The target is an EexN family lipoprotein from Enterobacteriaceae.

Target sequence: MKSIICFLTLSILFLSGCDEQPKSTEWYKDHPKEMNEKYGECKISGNDTPDCRNAISAYKRTRALEKLESLMNTK

Starting minibinder: DSLKEIVRKMKRFLKLIEKIIEENPGNKGGKELQELYKRLKRLHKEFEKKFDEGDEDDDEIDRLVDVLDDLLDPISEVIKKIKSSQ

This is the structural model for those sequences.
Amino acid sequence: MKSIICFLTLSILFLSGCDEQPKSTEWYKDHPKEMNEKYGECKISGNDTPDCRNAISAYKRTRALEKLESLMNTK
Amino acid sequence: DSLKEIVRKMKRFLKLIEKIIEENPGNKGGKELQELYKRLKRLHKEFEKKFDEGDEDDDEIDRLVDVLDDLLDPISEVIKKIKSSQ
């Protein structure tokens, strides 16, 4: 009983420190500075978190769109 | 709404490629570009299908984006070859 209560209290503190919701793929696309920073972090760490997946997805879509636009505007 | 933007830009790029092919009859690079055009057109249909279906798996869209990114490189190289031979 006492050990369980102490462990649950520590768990609550950790959950409170992790209450940020992940940002969406479209959010990262609209915030390119944050997207590029998160992309770099995630490529180095290899983390498979929702923020990492969403930032990587946004980065890939942005690069493909930029390639398309560049090719259409090149003489 | 990045998927919609991809579909729109791919459609415009396919029209640009068609024009390059038409303007360079007999060019060996034109034949290479026709093959790449067919691949890009099929990929465009896949993106259109995903867009028309609405909610789709982000992993599948990411796979299609990777294929697109890889395909654009050889297309760029062939277009450069065609322009340098003019």
């Amino acid at each position: 009983m006492k050990s369980i209560i102490c462990f649950l209290t520590l768990s609550i503190l950790f959950l409170s420190g992790c209450d940020e919701q992940p940002k969406s793929t479209e959010w990262y696309k609209d915030h390119p500075k944050e997207m590029n920073e998160k992309y770099g972090e995630c490529k180095i760490s290899g983390n498979d978190t929702p923020d990492c997946r969403n930032a990587i997805s946004a980065y890939k879509r942005t690069r493909a769109l930029e390639k398309l636009e560049s090719l259409m505007n090149t003489k | 709404d990045s998927l919609k933007e991809i579909v729109r830009k791919m459609k415009r790029f396919l029209k640009l490629i068609e024009k390059i092919i038409e303007e360079n009859p007999g060019n060996k690079g034109g034949k290479e570009l026709q093959e790449l055009y067919k691949r890009l057109k099929r990929l465009h249909k896949e993106f259109e299908k995903k867009f028309d279906e609405g909610d789709e798996d982000d992993d599948e869209i990411d796979r299609l984006v990777d294929v697109l990114d890889d395909l654009l490189d050889p297309i760029s190289e062939v277009i450069k070859k065609i322009k340098s031979s003019q």

All structures and binding changes here are computed predictions, unconfirmed by measurement.

Is the Leu68Val variant a stronger binder than the starting design? The binder's Leu68 only grazes the target's Ala64 and Leu68. No, it is predicted to be weaker, so the starting design remains the current lead. Valine makes no lasting target contact. Shorter and less comfortable in a helix, it may give the binding face poorer support.

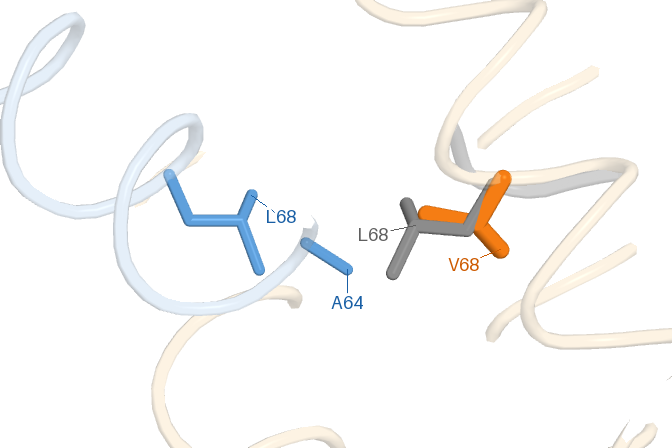
Binder Leu68Val beside target Ala64 and Leu68, with the old side chain gray, the new one orange and target residues blue. Here and below, any dashes link polar atoms that lie close in one sampled model; the text goes by what most predictions agree on, which may be fewer bonds.

How does Lys9Arg/Asp69Glu/Lys83Phe compare with the current lead? Binder Lys9 lies across target Leu65, Leu68 and Met72 and pairs with Glu69, while binder Asp69 bridges to target Arg63 and Lys67, and Lys83 touches target Lys75. It probably matches the lead and is set aside. Arginine keeps lysine's partners and hydrogen-bonds to the Leu65 backbone, glutamate keeps Arg63 but loses Lys67, and phenylalanine finds no steady partner. Gains and losses may cancel.

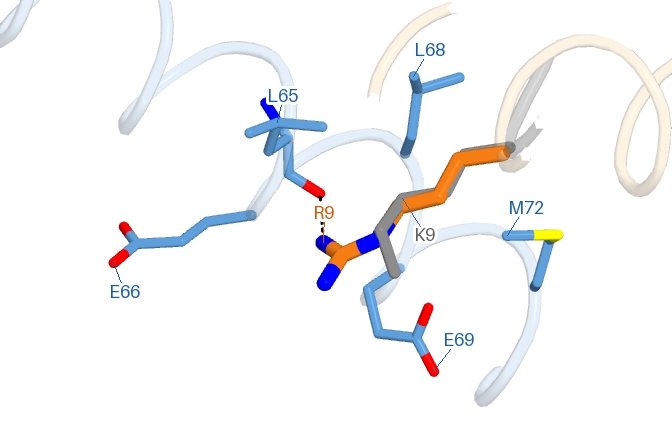
Lys9Arg beside target Leu65, Leu68, Glu69 and Met72.

Is Phe13Tyr/Asp58Met/Leu72Met favourable or unfavourable? Binder Phe13 covers target Leu68, Leu71 and Met72, Asp58 pairs with target Arg61, and Leu72 rests against target Lys67, Leu68 and Leu71. Neither: it looks neutral in the prediction, and the lead stands. The new residues at 13 and 72 keep those neighbours, suggesting that similar bulk suffices. Methionine at 58 trades the salt bridge for contact with target Ser57.

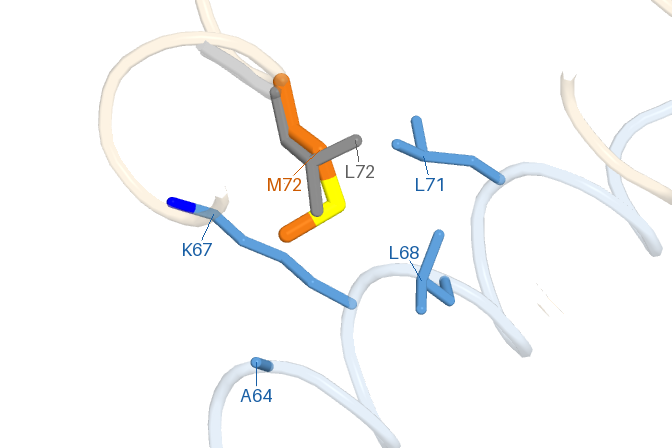
Leu72Met beside target Ala64, Lys67, Leu68 and Leu71.

Does Ser2Val/Leu72Lys/Ser76His affect binding? Binder Ser2, at the start of helix 1, hydrogen-bonds to target Glu26 and Arg61. On helix 3, Leu72 meets target Lys67, Leu68 and Leu71, and Ser76 skims that same Leu71. It seems to: predicted binding weakens sharply, and the variant is dropped. The binder shifts, valine loses the hydrogen bonds, lysine retains only Leu71, and histidine has no stable contact. Both the lost bonds and a positive charge beside the target's leucines and Lys67 could be responsible.

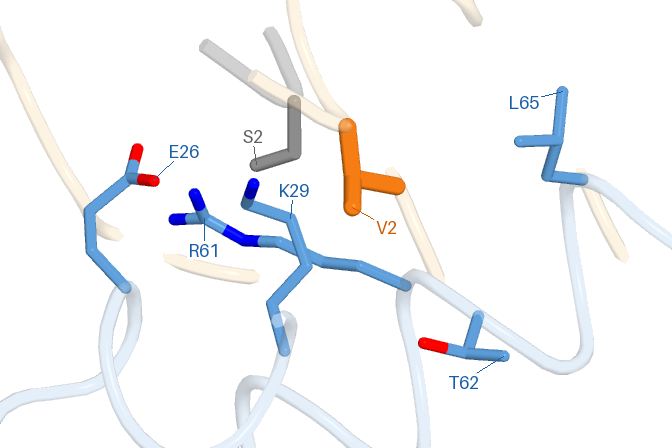
Ser2Val beside target Glu26, Lys29, Arg61 and Leu65.

What is the net effect of Ser2Arg/Arg12Phe/Asp66Glu? Binder Ser2 bonds to target Glu26 and Arg61, Arg12 touches target Met72, and Asp66 pairs with target Lys60. A large net loss is predicted, so the lead stays. Positions 12 and 66 keep their partners, but the new arginine bonds to the backbone of target Lys29 in place of serine's hydrogen bonds. Binder Asp58 also loses its salt bridge. Position 2 is the likeliest culprit, though it is not isolated.

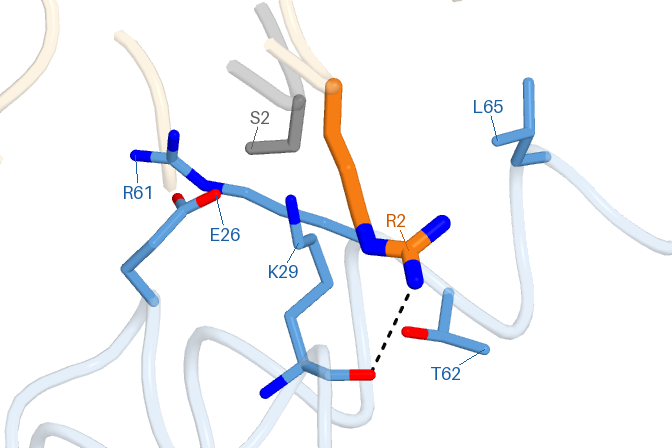
Ser2Arg beside target Glu26, Lys29 and Arg61.

Does the Ile6Val variant hold the target more tightly? Binder Ile6, on helix 1, leans on target Leu65. Seemingly not: its modelled grip loosens, and isoleucine stays. Valine still reaches Leu65, so the contacts do not explain the loss, although a smaller side chain may fill the space less snugly.

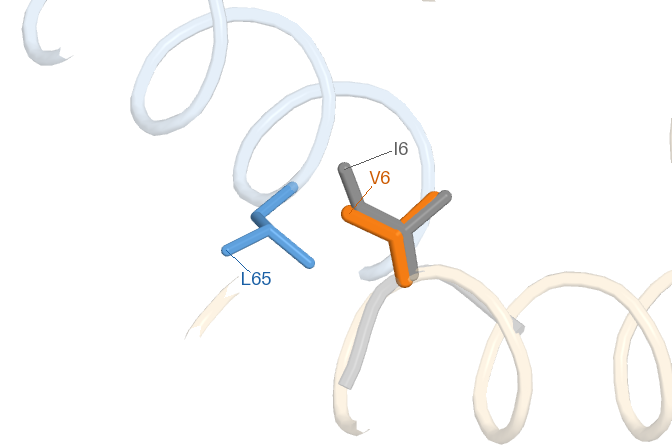
Ile6Val beside target Leu65.

Is the Leu16Lys variant a stronger binder than the current lead? Binder Leu16, further along helix 1, touches target Met72. No, it is predicted to be equivalent and is not kept. Lysine preserves that contact and hydrogen-bonds to the backbone of target Leu71, Met72 and Thr74. Such bonds may gain little in competition with water, or be offset as binder Asp58 loses its bridge to target Arg61.

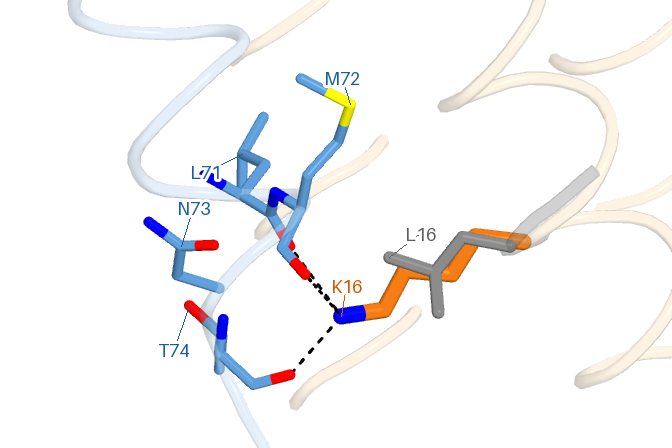
Leu16Lys beside target Leu71, Met72 and Thr74.

How does Ile6Val/Lys9Ala/Asp73Asn fare against the current lead? Binder Ile6 touches target Leu65, Lys9 spans target Leu65, Leu68, Glu69 and Met72, and Asp73 pairs with target Lys67. It probably matches the lead, which stays. Valine now makes only glancing contacts, alanine touches just Leu68, and asparagine hydrogen-bonds to Lys67. Since Ile6Val alone is predicted to hurt, its companions may compensate.

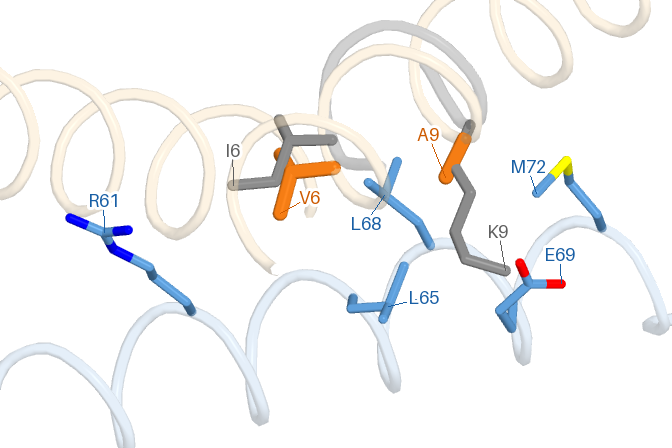
Lys9Ala and Ile6Val beside target Arg61, Leu65, Leu68, Glu69 and Met72.

Is Ser2Gly/Leu16Val/Asp69Val favourable or unfavourable? Binder Ser2 bonds to target Glu26 and Arg61, Leu16 meets target Met72, and Asp69 pairs with target Arg63 and Lys67. Unfavourable, the prediction says, and it is discarded. Positions 2 and 16 scarcely reach the target, while valine at 69 exchanges the salt bridges for contact with target Ala64. Any of these losses could contribute.

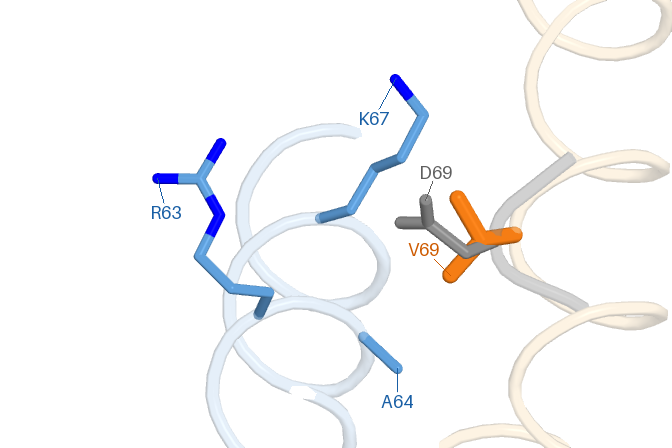
Asp69Val beside target Arg63, Ala64 and Lys67.

Does Phe13Tyr/Asp69Gly/Ser76Val alter binding? Binder Phe13 sits against target Leu68, Leu71 and Met72, Asp69 bridges to target Arg63 and Lys67, and Ser76 brushes target Leu71. It seems to: computed binding weakens greatly, and the lead is unchanged. Tyrosine keeps the ring's contacts and valine settles against Leu71, but glycine hardly reaches Lys67. With tyrosine tolerated earlier, suspicion falls on glycine, which removes the salt bridges and may loosen helix 3. Valine could add to that strain.

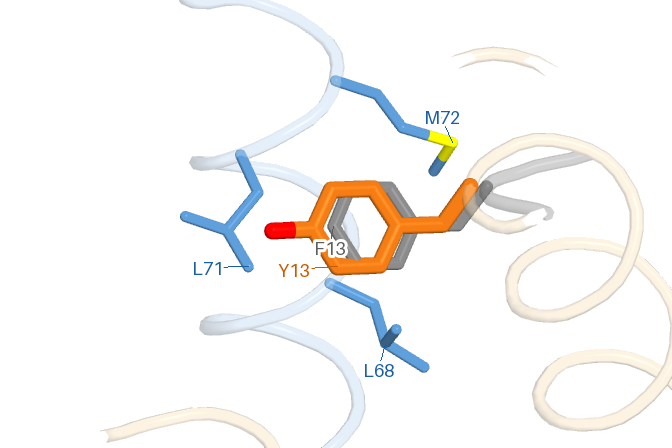
Phe13Tyr beside target Leu68, Leu71 and Met72.

What is the net effect of Glu5Gln/Ile6Val/Lys83Arg? Binder Glu5 pairs with target Lys29 and, like Ile6, touches target Leu65, while Lys83 meets target Lys75. A net loss is expected, so none is kept. Positions 5 and 6 still reach Leu65, but neutral glutamine cannot form the salt bridge, and arginine merely grazes target Thr74. Ile6Val could account for the result, perhaps together with the missing charge pair.

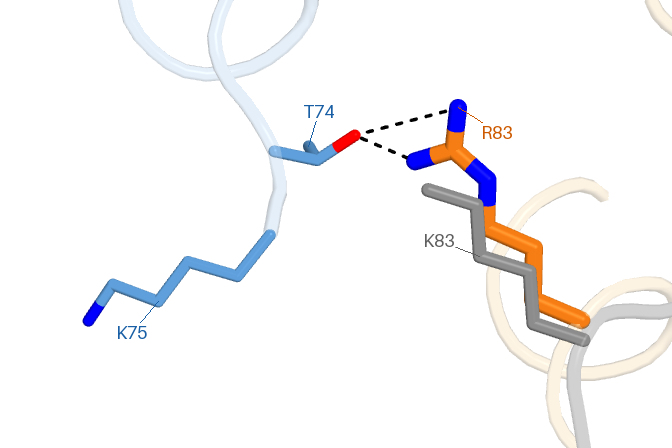
Lys83Arg beside target Thr74 and Lys75.

Does the Lys9Val variant hold on more tightly? Binder Lys9 stretches over target Leu65, Leu68 and Met72 and pairs with Glu69. Seemingly not: its predicted grip stays similar, and the lead stands. Valine keeps the leucine contacts while giving up Met72 and the salt bridge, which suggests that lysine's charge adds little here.

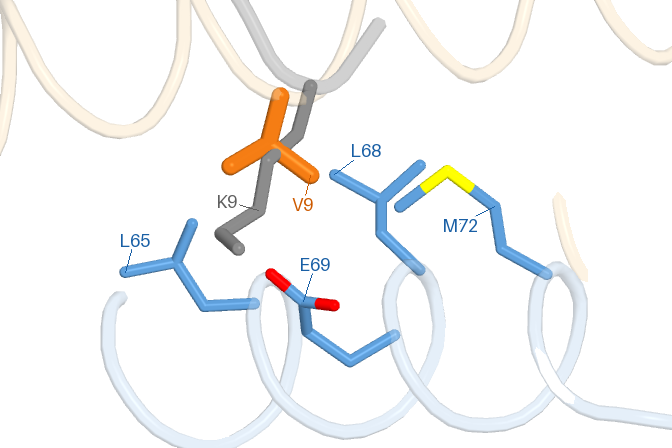
Lys9Val beside target Leu65, Leu68, Glu69 and Met72.

Is the Asp1Ser variant a stronger binder than the current lead? Asp1, at the binder's tip, lightly brushes target Glu26. Yes, it is predicted to be stronger and becomes the current lead. Serine makes just as little contact, but removing a negative charge near Glu26 plausibly eases repulsion. Target Arg61 also changes partners, losing binder Asp58 while gaining contact with Ile6 and a backbone hydrogen bond with binder Glu56.

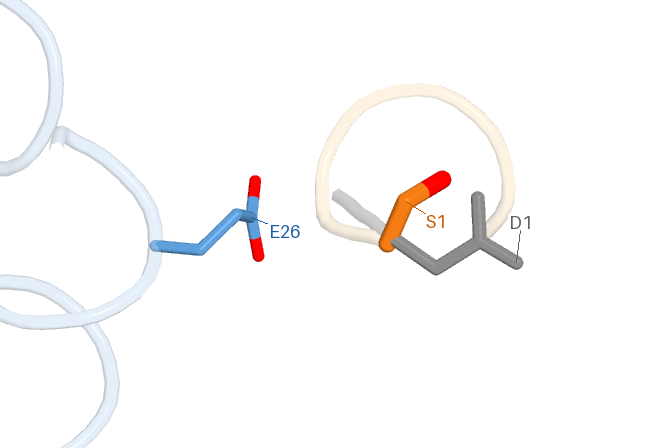
Asp1Ser beside target Glu26.

How does Ser1Met/Ser2Asn/Lys9Trp compare with this new lead? Binder Ser1 skims target Glu26, Ser2 bonds to target Glu26 and Arg61, and Lys9 covers target Leu65, Leu68, Glu69 and Met72. It probably underperforms by a wide margin and is dropped. Methionine makes little contact, asparagine loses serine's hydrogen bonds, and tryptophan covers lysine's patch without the salt bridge. Binder Glu5 also parts from target Lys29. Losing Ser2 is again a plausible cause, though tryptophan's bulk may matter too.

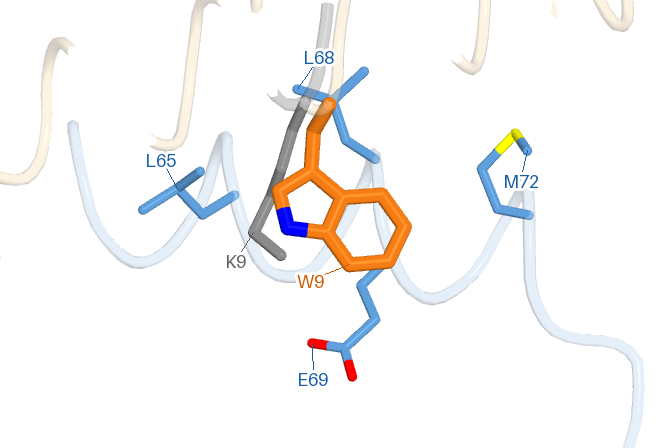
Lys9Trp beside target Leu65, Leu68, Glu69 and Met72.

Is Asp73Asn favourable or unfavourable? Binder Asp73, on helix 3, forms a salt bridge with target Lys67. Neither: it is modelled as neutral, and aspartate stays. Asparagine hydrogen-bonds to the same lysine, so a polar partner seems sufficient, at least with binder Asp69 supplying a charge nearby.

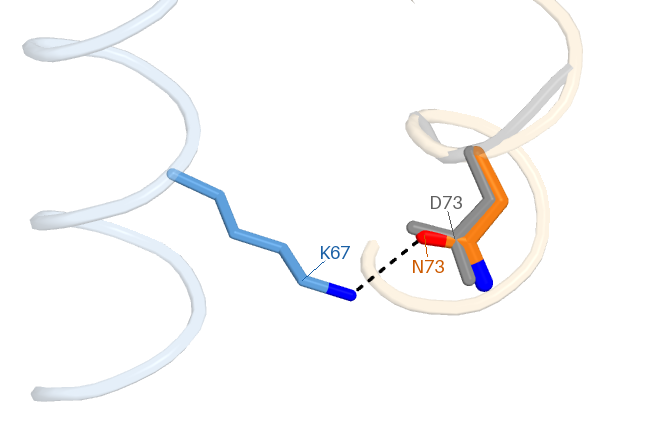
Asp73Asn beside target Lys67.

Does Lys9Ala/Asp58Leu/Asp69Met affect binding? Binder Lys9 contacts target Leu65, Leu68, Glu69 and Met72, Asp69 pairs with target Arg63 and Lys67, and the binder's Asp58 now lacks a steady partner. It seems to: predicted binding improves, making this the current lead. Alanine touches target Leu68, leucine lies against target Arg53 and Ser57, and methionine runs along target Arg63, Ala64 and Lys67. Nonpolar contact with the long stems of arginine and lysine may be worth more than exposed salt bridges, but no single replacement can take the credit.

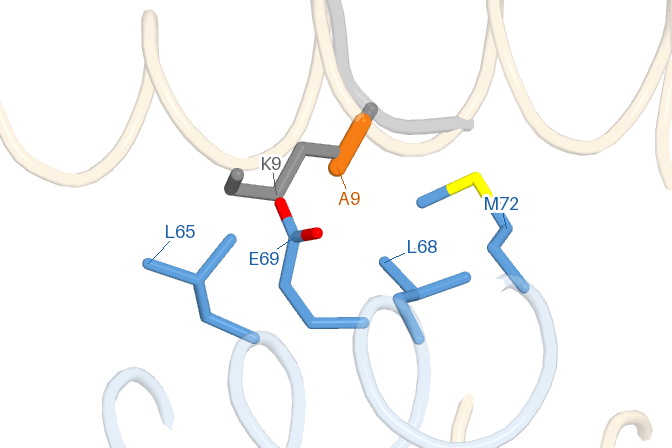
Lys9Ala beside target Leu65, Leu68, Glu69 and Met72.

The best design overall carries Asp1Ser/Lys9Ala/Asp58Leu/Asp69Met. Its interface is confidently modelled, and it is predicted to bind better than the starting design.

Final sequence: SSLKEIVRAMKRFLKLIEKIIEENPGNKGGKELQELYKRLKRLHKEFEKKFDEGDEDLDEIDRLVDVLMDLLDPISEVIKKIKSSQ

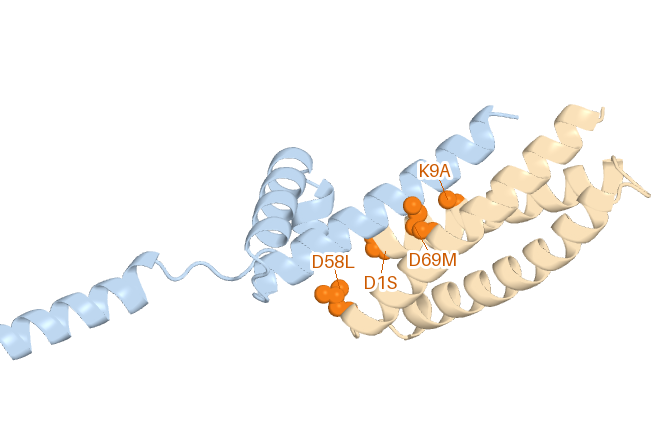
The final complex, with the target pale blue, the binder pale orange and side chains that differ from the start as orange spheres.

The predictions favour a binder whose helices 1 and 3 cover the target's Leu68, Leu71 and Met72 with nonpolar side chains, chiefly Met10, Phe13 and Leu72. Polar contacts surround this patch: binder Ser2 with target Glu26 and Arg61, Glu5 with target Lys29, Asp62 with target Ser57, Asp66 with target Lys60, and Asp73 with target Lys67. On the binder, serine is preferred to aspartate at position 1, and alanine at 9 works well together with leucine at 58 and methionine at 69.

The predictions argue against shrinking the binder's Ile6 or Leu68 to valine. Lysine at 72, glycine at 69 and replacing Ser2 also look risky, although that evidence comes only from combined replacements. Every variant lacking Ser2 fares worse, whereas several salt bridges appear expendable.